User: The target is fumarase D from Citrobacter: MSLQDEVRAYEIYAEMCQIVGDAVFGMVAAGHETKKVAIADVLRTEILRKDKWDERQIQMMELAVKLLEE

The starting nanobody is: QVQLQESGGGLVQAGGSLRLSCAASGRTSDIVTMGWFRQAPGKEREFVAAIWWRVGVTYDADSVKGRFAISRDNAKNTVYLQMNSLKPEDTAVYYCAADTGPILGFRPKNYDYWGQGTQVTVSS

Predicted starting complex, target first:
Amino acid sequence: MSLQDEVRAYEIYAEMCQIVGDAVFGMVAAGHETKKVAIADVLRTEILRKDKWDERQIQMMELAVKLLEE
Amino acid sequence: QVQLQESGGGLVQAGGSLRLSCAASGRTSDIVTMGWFRQAPGKEREFVAAIWWRVGVTYDADSVKGRFAISRDNAKNTVYLQMNSLKPEDTAVYYCAADTGPILGFRPKNYDYWGQGTQVTVSS
């Protein structure tokens, strides 16, 4: 794996983590439980909002759902 | 349904200060994030600041960092934008926005609820 490939992989991971972190903190702020099923459900709802989020943000949410539901 | 009403705009000289208010009403318990955007003539609406409504964590755009501060008053369902060291380029209509989803947004399309805006004019 090239150095450039490692940087790209880390950037994708960091972006996905930021989206999940935002969702978790937003859920905590709203007084919701934060079990992995609940986080995945929130992200699934947000994925439907193509009018709110860019394609890359949607892609990161989709990746996060896959990891949360393993 | 959430309703937002801005107030506190006006004319101010460069270097001056102004405090904007945004009162939220309706289903305010559903609010997760609130923010301020601004739109100068001929430009697109741009992010100024955001706050996690219940916990008070804030984010500021680089262009206003150190000069503007978003804050909240939980008892009044109100968010504020304190604007200091104002410059003519801060002249814009300022909009309050709110969202009920848990992901913090920095783009206008990320927010479902909007006020009507309040004009801020900074003269040189």

Where do they meet?

Reply: All structures and binding outcomes here are computed, not measured. Numbering runs sequentially along each chain, with no antibody scheme. The nanobody's CDR2 lies along the target helix from D22 to A30. CDR3 covers target A23, G26, V42, E46, W53 and M61, and forms salt bridges to a target loop carrying R49, K52 and D54.

User: Binder G105, in CDR3, grazes target W53. Is G105A predicted to gain affinity?

Reply: No, predicted affinity falls, and the complex cannot be placed reliably. The loop may need glycine's flexibility or small size.

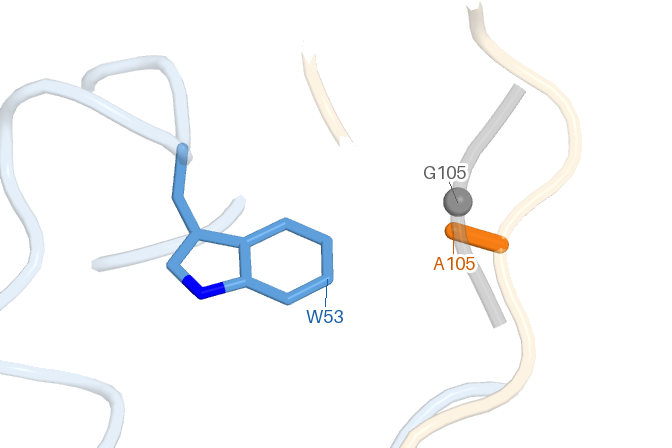
G105A beside target W53, with the old side chain gray, the new one orange and target residues blue. Each close-up shows one of several predicted models, with close polar atoms joined by dashes; the discussion ignores those that don't recur across predictions.

User: Binder R54 packs against and hydrogen-bonds to target A29 and A30, while I103 contacts target A23, E46, W53 and M61. R54K+I103M would impair recognition. True?

Reply: True, predicted recognition suffers, and the pose is uncertain. Lysine offers fewer hydrogen bonds and methionine lacks isoleucine's branching, so either could be responsible.

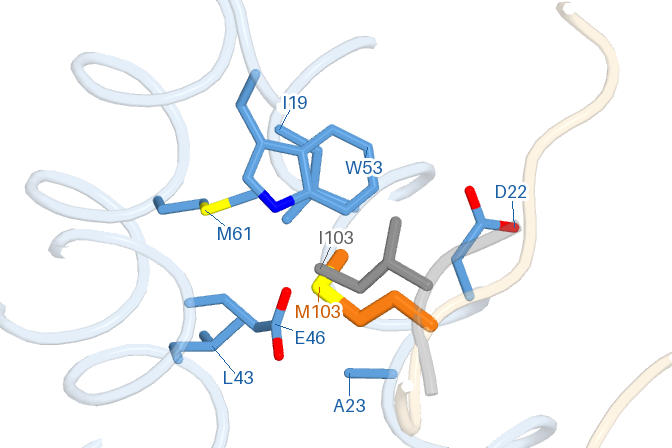
I103M among target A23, E46, W53 and M61.

User: Binder P102 rests on target A23, G26 and V42. N110 touches target W53 and hydrogen-bonds to the backbone of target K52. Is P102L+N110D expected to enhance or reduce affinity?

Reply: Expected to reduce it, with no dependable pose. Losing proline's rigidity or adding negative charge near target D54 might explain it.

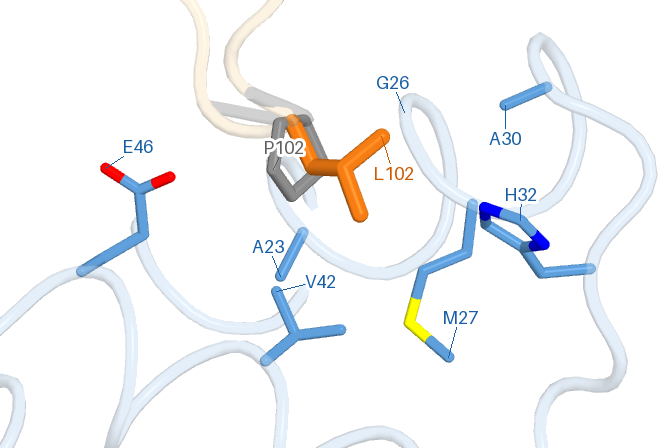
P102L near target A23, G26 and V42.

User: In CDR2, W52 covers target D22, F25 and G26, and V55 touches target A29. What's the predicted outcome of W52R+V55L?

Reply: An improvement, so this becomes the parent. R52 hydrogen-bonds to the backbone of target D22, and L55 reaches target F25. Arginine may suit the acidic surroundings while leucine takes over some of tryptophan's packing, though their contributions aren't separated.

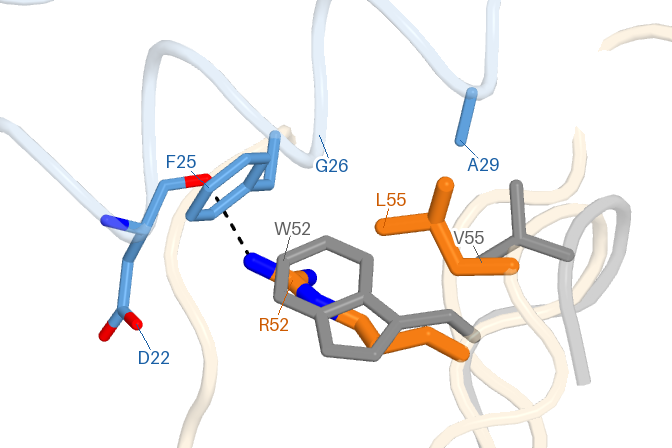
W52R+V55L against target D22, F25 and A29.

User: R52 has that backbone bond, and P102 now also touches target E46. Would you expect R52K+P102Q to loosen the hold?

Reply: Yes, the predicted hold loosens, and no clear pose emerges. Lysine may not reproduce arginine's bond, and glutamine brings a polar group to a largely nonpolar patch.

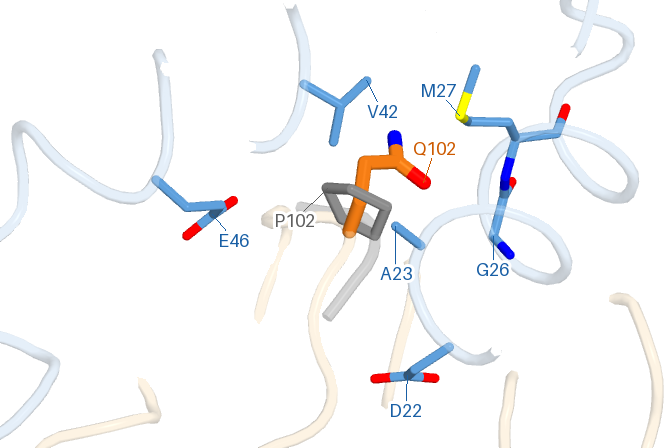
P102Q near target A23, G26, V42 and E46.

User: I103 still contacts target A23, E46, W53 and M61. Is I103S a predicted affinity gain?

Reply: No, predicted affinity drops sharply, leaving the pose unresolved. Small, polar serine probably cannot supply the hydrophobic packing against target W53 and its neighbors.

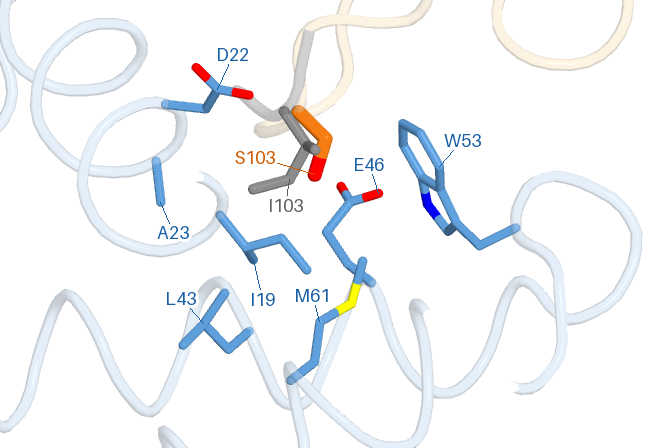
I103S, overlaid on the parent's pose, near target A23, W53 and M61.

User: P102 sits against target A23, G26, V42 and E46. P102F would impair recognition. True?

Reply: Not true; predicted recognition improves greatly, making this the parent. F102 contacts target G26, M27, A30, H32 and V42, and binder L104 gains a backbone hydrogen bond to target D22. The small target residues G26 and A30 likely leave room for a broad ring to reach surface that proline misses.

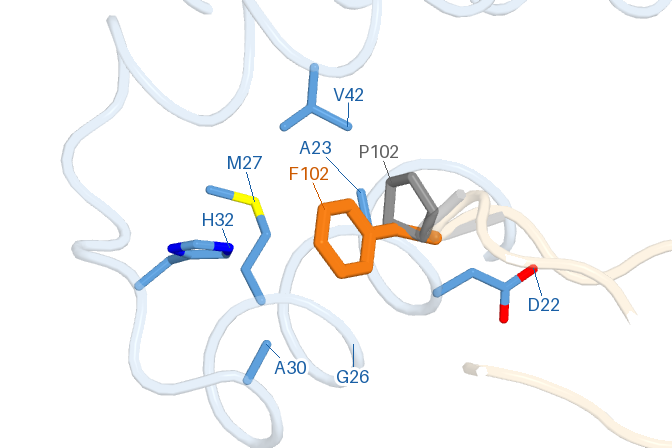
P102F among target G26, M27, A30, H32 and V42.

User: Binder G101 brushes target E46 and K52, while N110 holds target K52 and W53. Is G101A+N110Q expected to be enhancing or reducing?

Reply: Expected to be enhancing, and both substitutions carry forward. A101 packs against target W53. Q110 keeps the backbone bond to target K52, packs against K52 and W53, and adds a hydrogen bond to target Q57, plausibly through its extra length. Together these seem to outweigh losing L104's backbone bond and I103's contact with target A23.

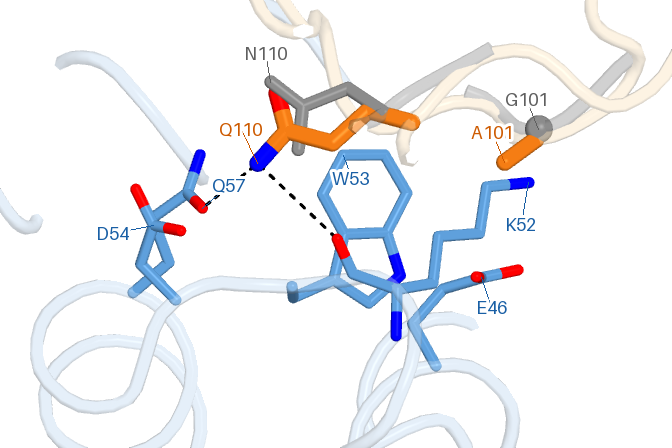
N110Q+G101A near target K52, W53 and Q57.

User: I103 now contacts target I19, E46, W53 and M61, and binder L104 leans on target D22. What's the predicted outcome of I103T+L104F?

Reply: A large reduction, without a trustworthy pose. Threonine keeps the branching but adds polarity, recalling serine, though phenylalanine could also crowd its neighbors.

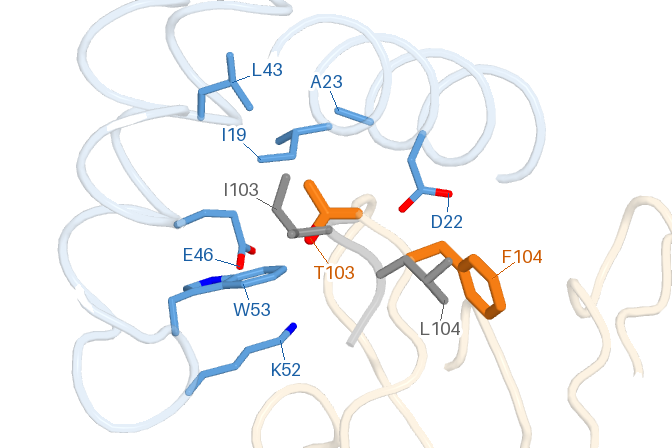
I103T+L104F near target I19, D22, E46 and W53.

User: L55 touches target F25 and A29. Would you expect L55I to loosen the hold?

Reply: Yes, it loosens in the prediction. I55 keeps target A29 but loses F25. Branching closer to the backbone probably costs the reach needed for that ring.

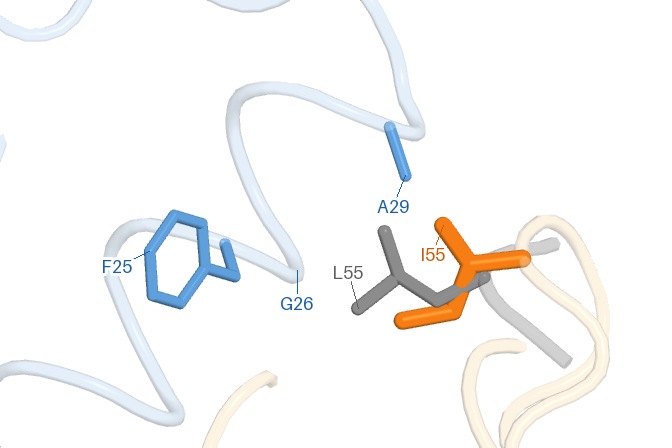
L55I beside target F25 and A29.

User: With I103 against target I19, E46, W53 and M61, and L104 against D22, is I103N+L104Y a predicted affinity gain?

Reply: No, predicted affinity falls steeply, and the binder's placement is uncertain. This again pairs a polar residue at 103 with a ring at 104, so the ring's own effect remains unknown.

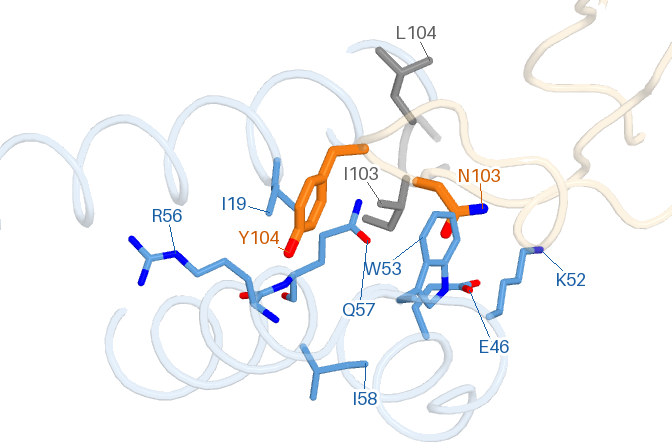
I103N+L104Y, overlaid on the parent's pose, near target I19, E46 and W53.

User: F102 spans target A23, G26, M27, A30, H32 and V42, and binder R107 forms a salt bridge with target D54. F102Y+R107H would impair recognition. True?

Reply: True, modelled recognition is impaired. Y102 keeps the ring's contacts and adds a hydrogen bond to target H32. However, H107 makes no lasting contact, binder K109 loses target K52 and D54, and I103 trades target M61 for A23. The lost salt bridges are the likelier cause, since histidine is mostly uncharged.

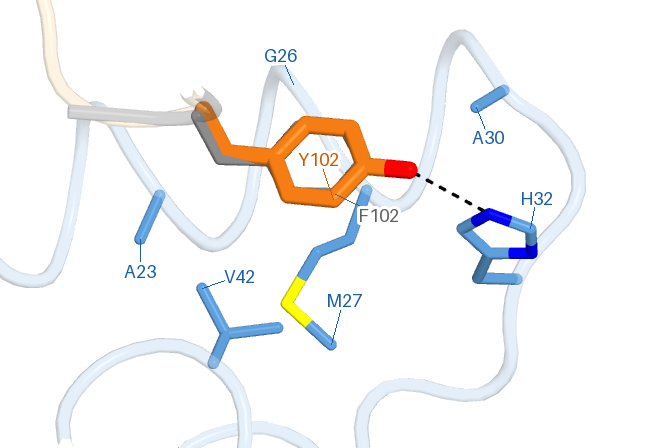
F102Y among target G26, M27, H32 and V42.

User: Binder R54 now touches only target A29, and G105 skims target W53. Is R54F+G105I expected to be enhancing or reducing?

Reply: Expected to be strongly reducing, with no settled pose. Even alanine is unfavorable at 105, so bulkier isoleucine is a suspect, but R54F may contribute.

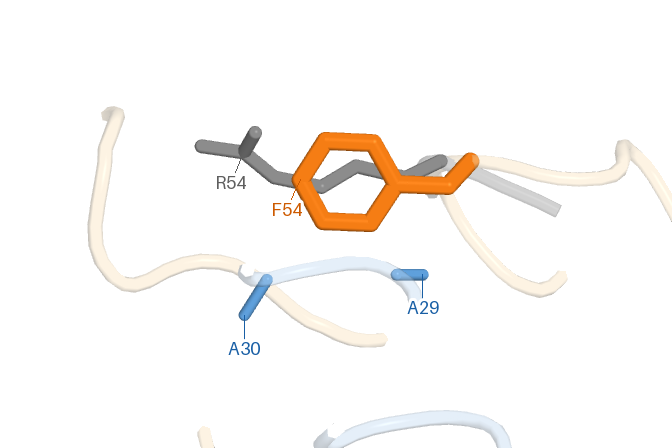
R54F, overlaid on the parent's pose, beside target A29 and A30.

User: F102 still covers the patch from target A23 to V42. What's the predicted outcome of F102L?

Reply: A large reduction, and the pose becomes doubtful. Leucine is hydrophobic too, so the ring's size and flat shape appear to matter.

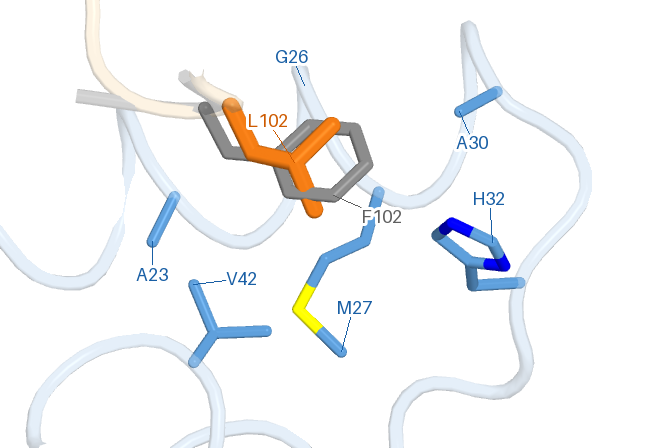
F102L near target G26, M27, A30 and V42.

User: Binder Y59, in CDR2, just reaches target D22, and R107 pairs with target D54. Would you expect Y59G+R107Y to loosen the hold?

Reply: Yes, the predicted hold loosens greatly. Neither new residue stays in contact, K109 loses its salt bridge to target D54, and L104 leaves target D22. Removing the charge at 107 probably hurts, and glycine at 59 may also deprive the loops of support.

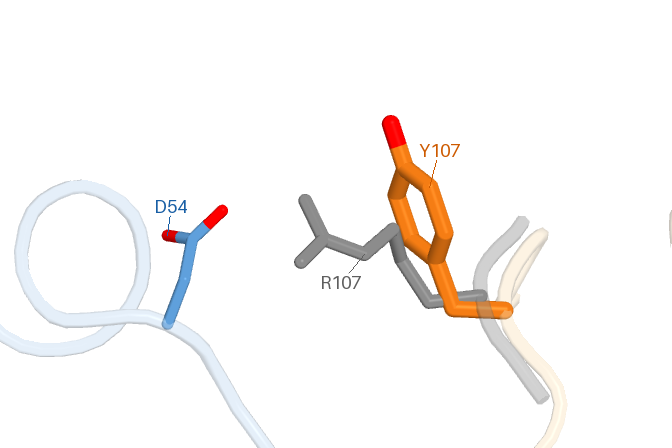
R107Y beside target D54.

User: I103 retains target I19, E46, W53 and M61, and R107 its bridge to target D54. Is I103V+R107K a predicted affinity gain?

Reply: Yes, predicted affinity improves, and this becomes the parent. K107 keeps the salt bridge and also packs against target D54. V103 touches only target E46 and W53, while A101 loses W53. The contacts don't fully explain the gain, but both substitutions preserve their position's chemistry.

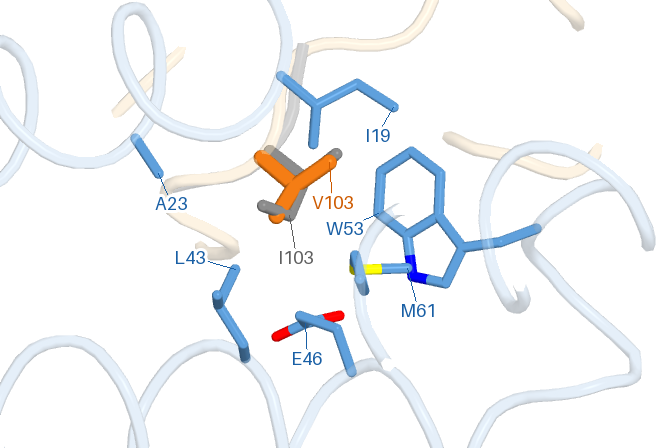
I103V near target I19, E46, W53 and M61.

User: Binder D99 forms a salt bridge with target K52, and V103 contacts target E46 and W53. D99S+V103I would impair recognition. True?

Reply: True, predicted recognition is severely impaired. S99 has no stable partner, and binder D112 loses its bridge to target R49. I103 contacts target A23, W53 and M61, while A101 loses target E46 and F102 loses target A23. Isoleucine serves well in earlier parents, so the missing negative charge is the likelier cause. The parent stays.

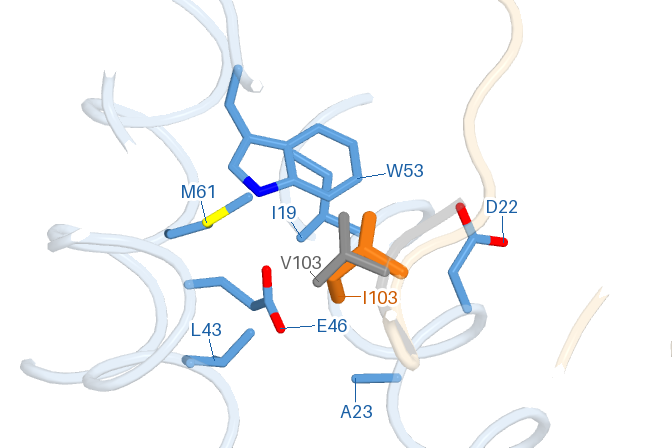
V103I among target A23, E46, W53 and M61.

User: Which design is best overall?

Reply: The one carrying W52R+V55L+G101A+P102F+V103 in place of I103, together with R107K+N110Q. It has a confidently modelled interface and is predicted to bind far better than the start: QVQLQESGGGLVQAGGSLRLSCAASGRTSDIVTMGWFRQAPGKEREFVAAIRWRLGVTYDADSVKGRFAISRDNAKNTVYLQMNSLKPEDTAVYYCAADTAFVLGFKPKQYDYWGQGTQVTVSS

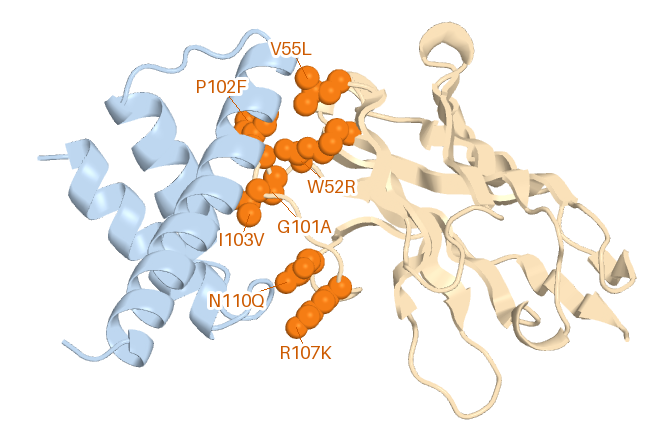
The final complex, with the target pale blue, the binder pale orange and side chains that differ from the start as orange spheres.

User: What does this target want from a binder?

Reply: The predictions favor an aromatic ring at binder 102, with phenylalanine best supported, covering target G26, M27, A30, H32 and V42. Beside it they favor branched, nonpolar valine or isoleucine at 103 against target W53, and glycine at 105. In CDR2, they favor leucine at 55 reaching target F25, with R52 bonding to target D22.

Around the target's charged loop they favor complementary charges: binder D99 and D112 facing K52 and R49, and positive residues at 107 and 109 facing D54. Q110 adds a hydrogen bond to target Q57.

They disfavor polar residues at 103, leucine at 102, isoleucine at 55, larger residues at 105 and lost charge at 99 or 107. The evidence at 52, 99, 107 and 110 comes only from paired substitutions, so those preferences are less certain.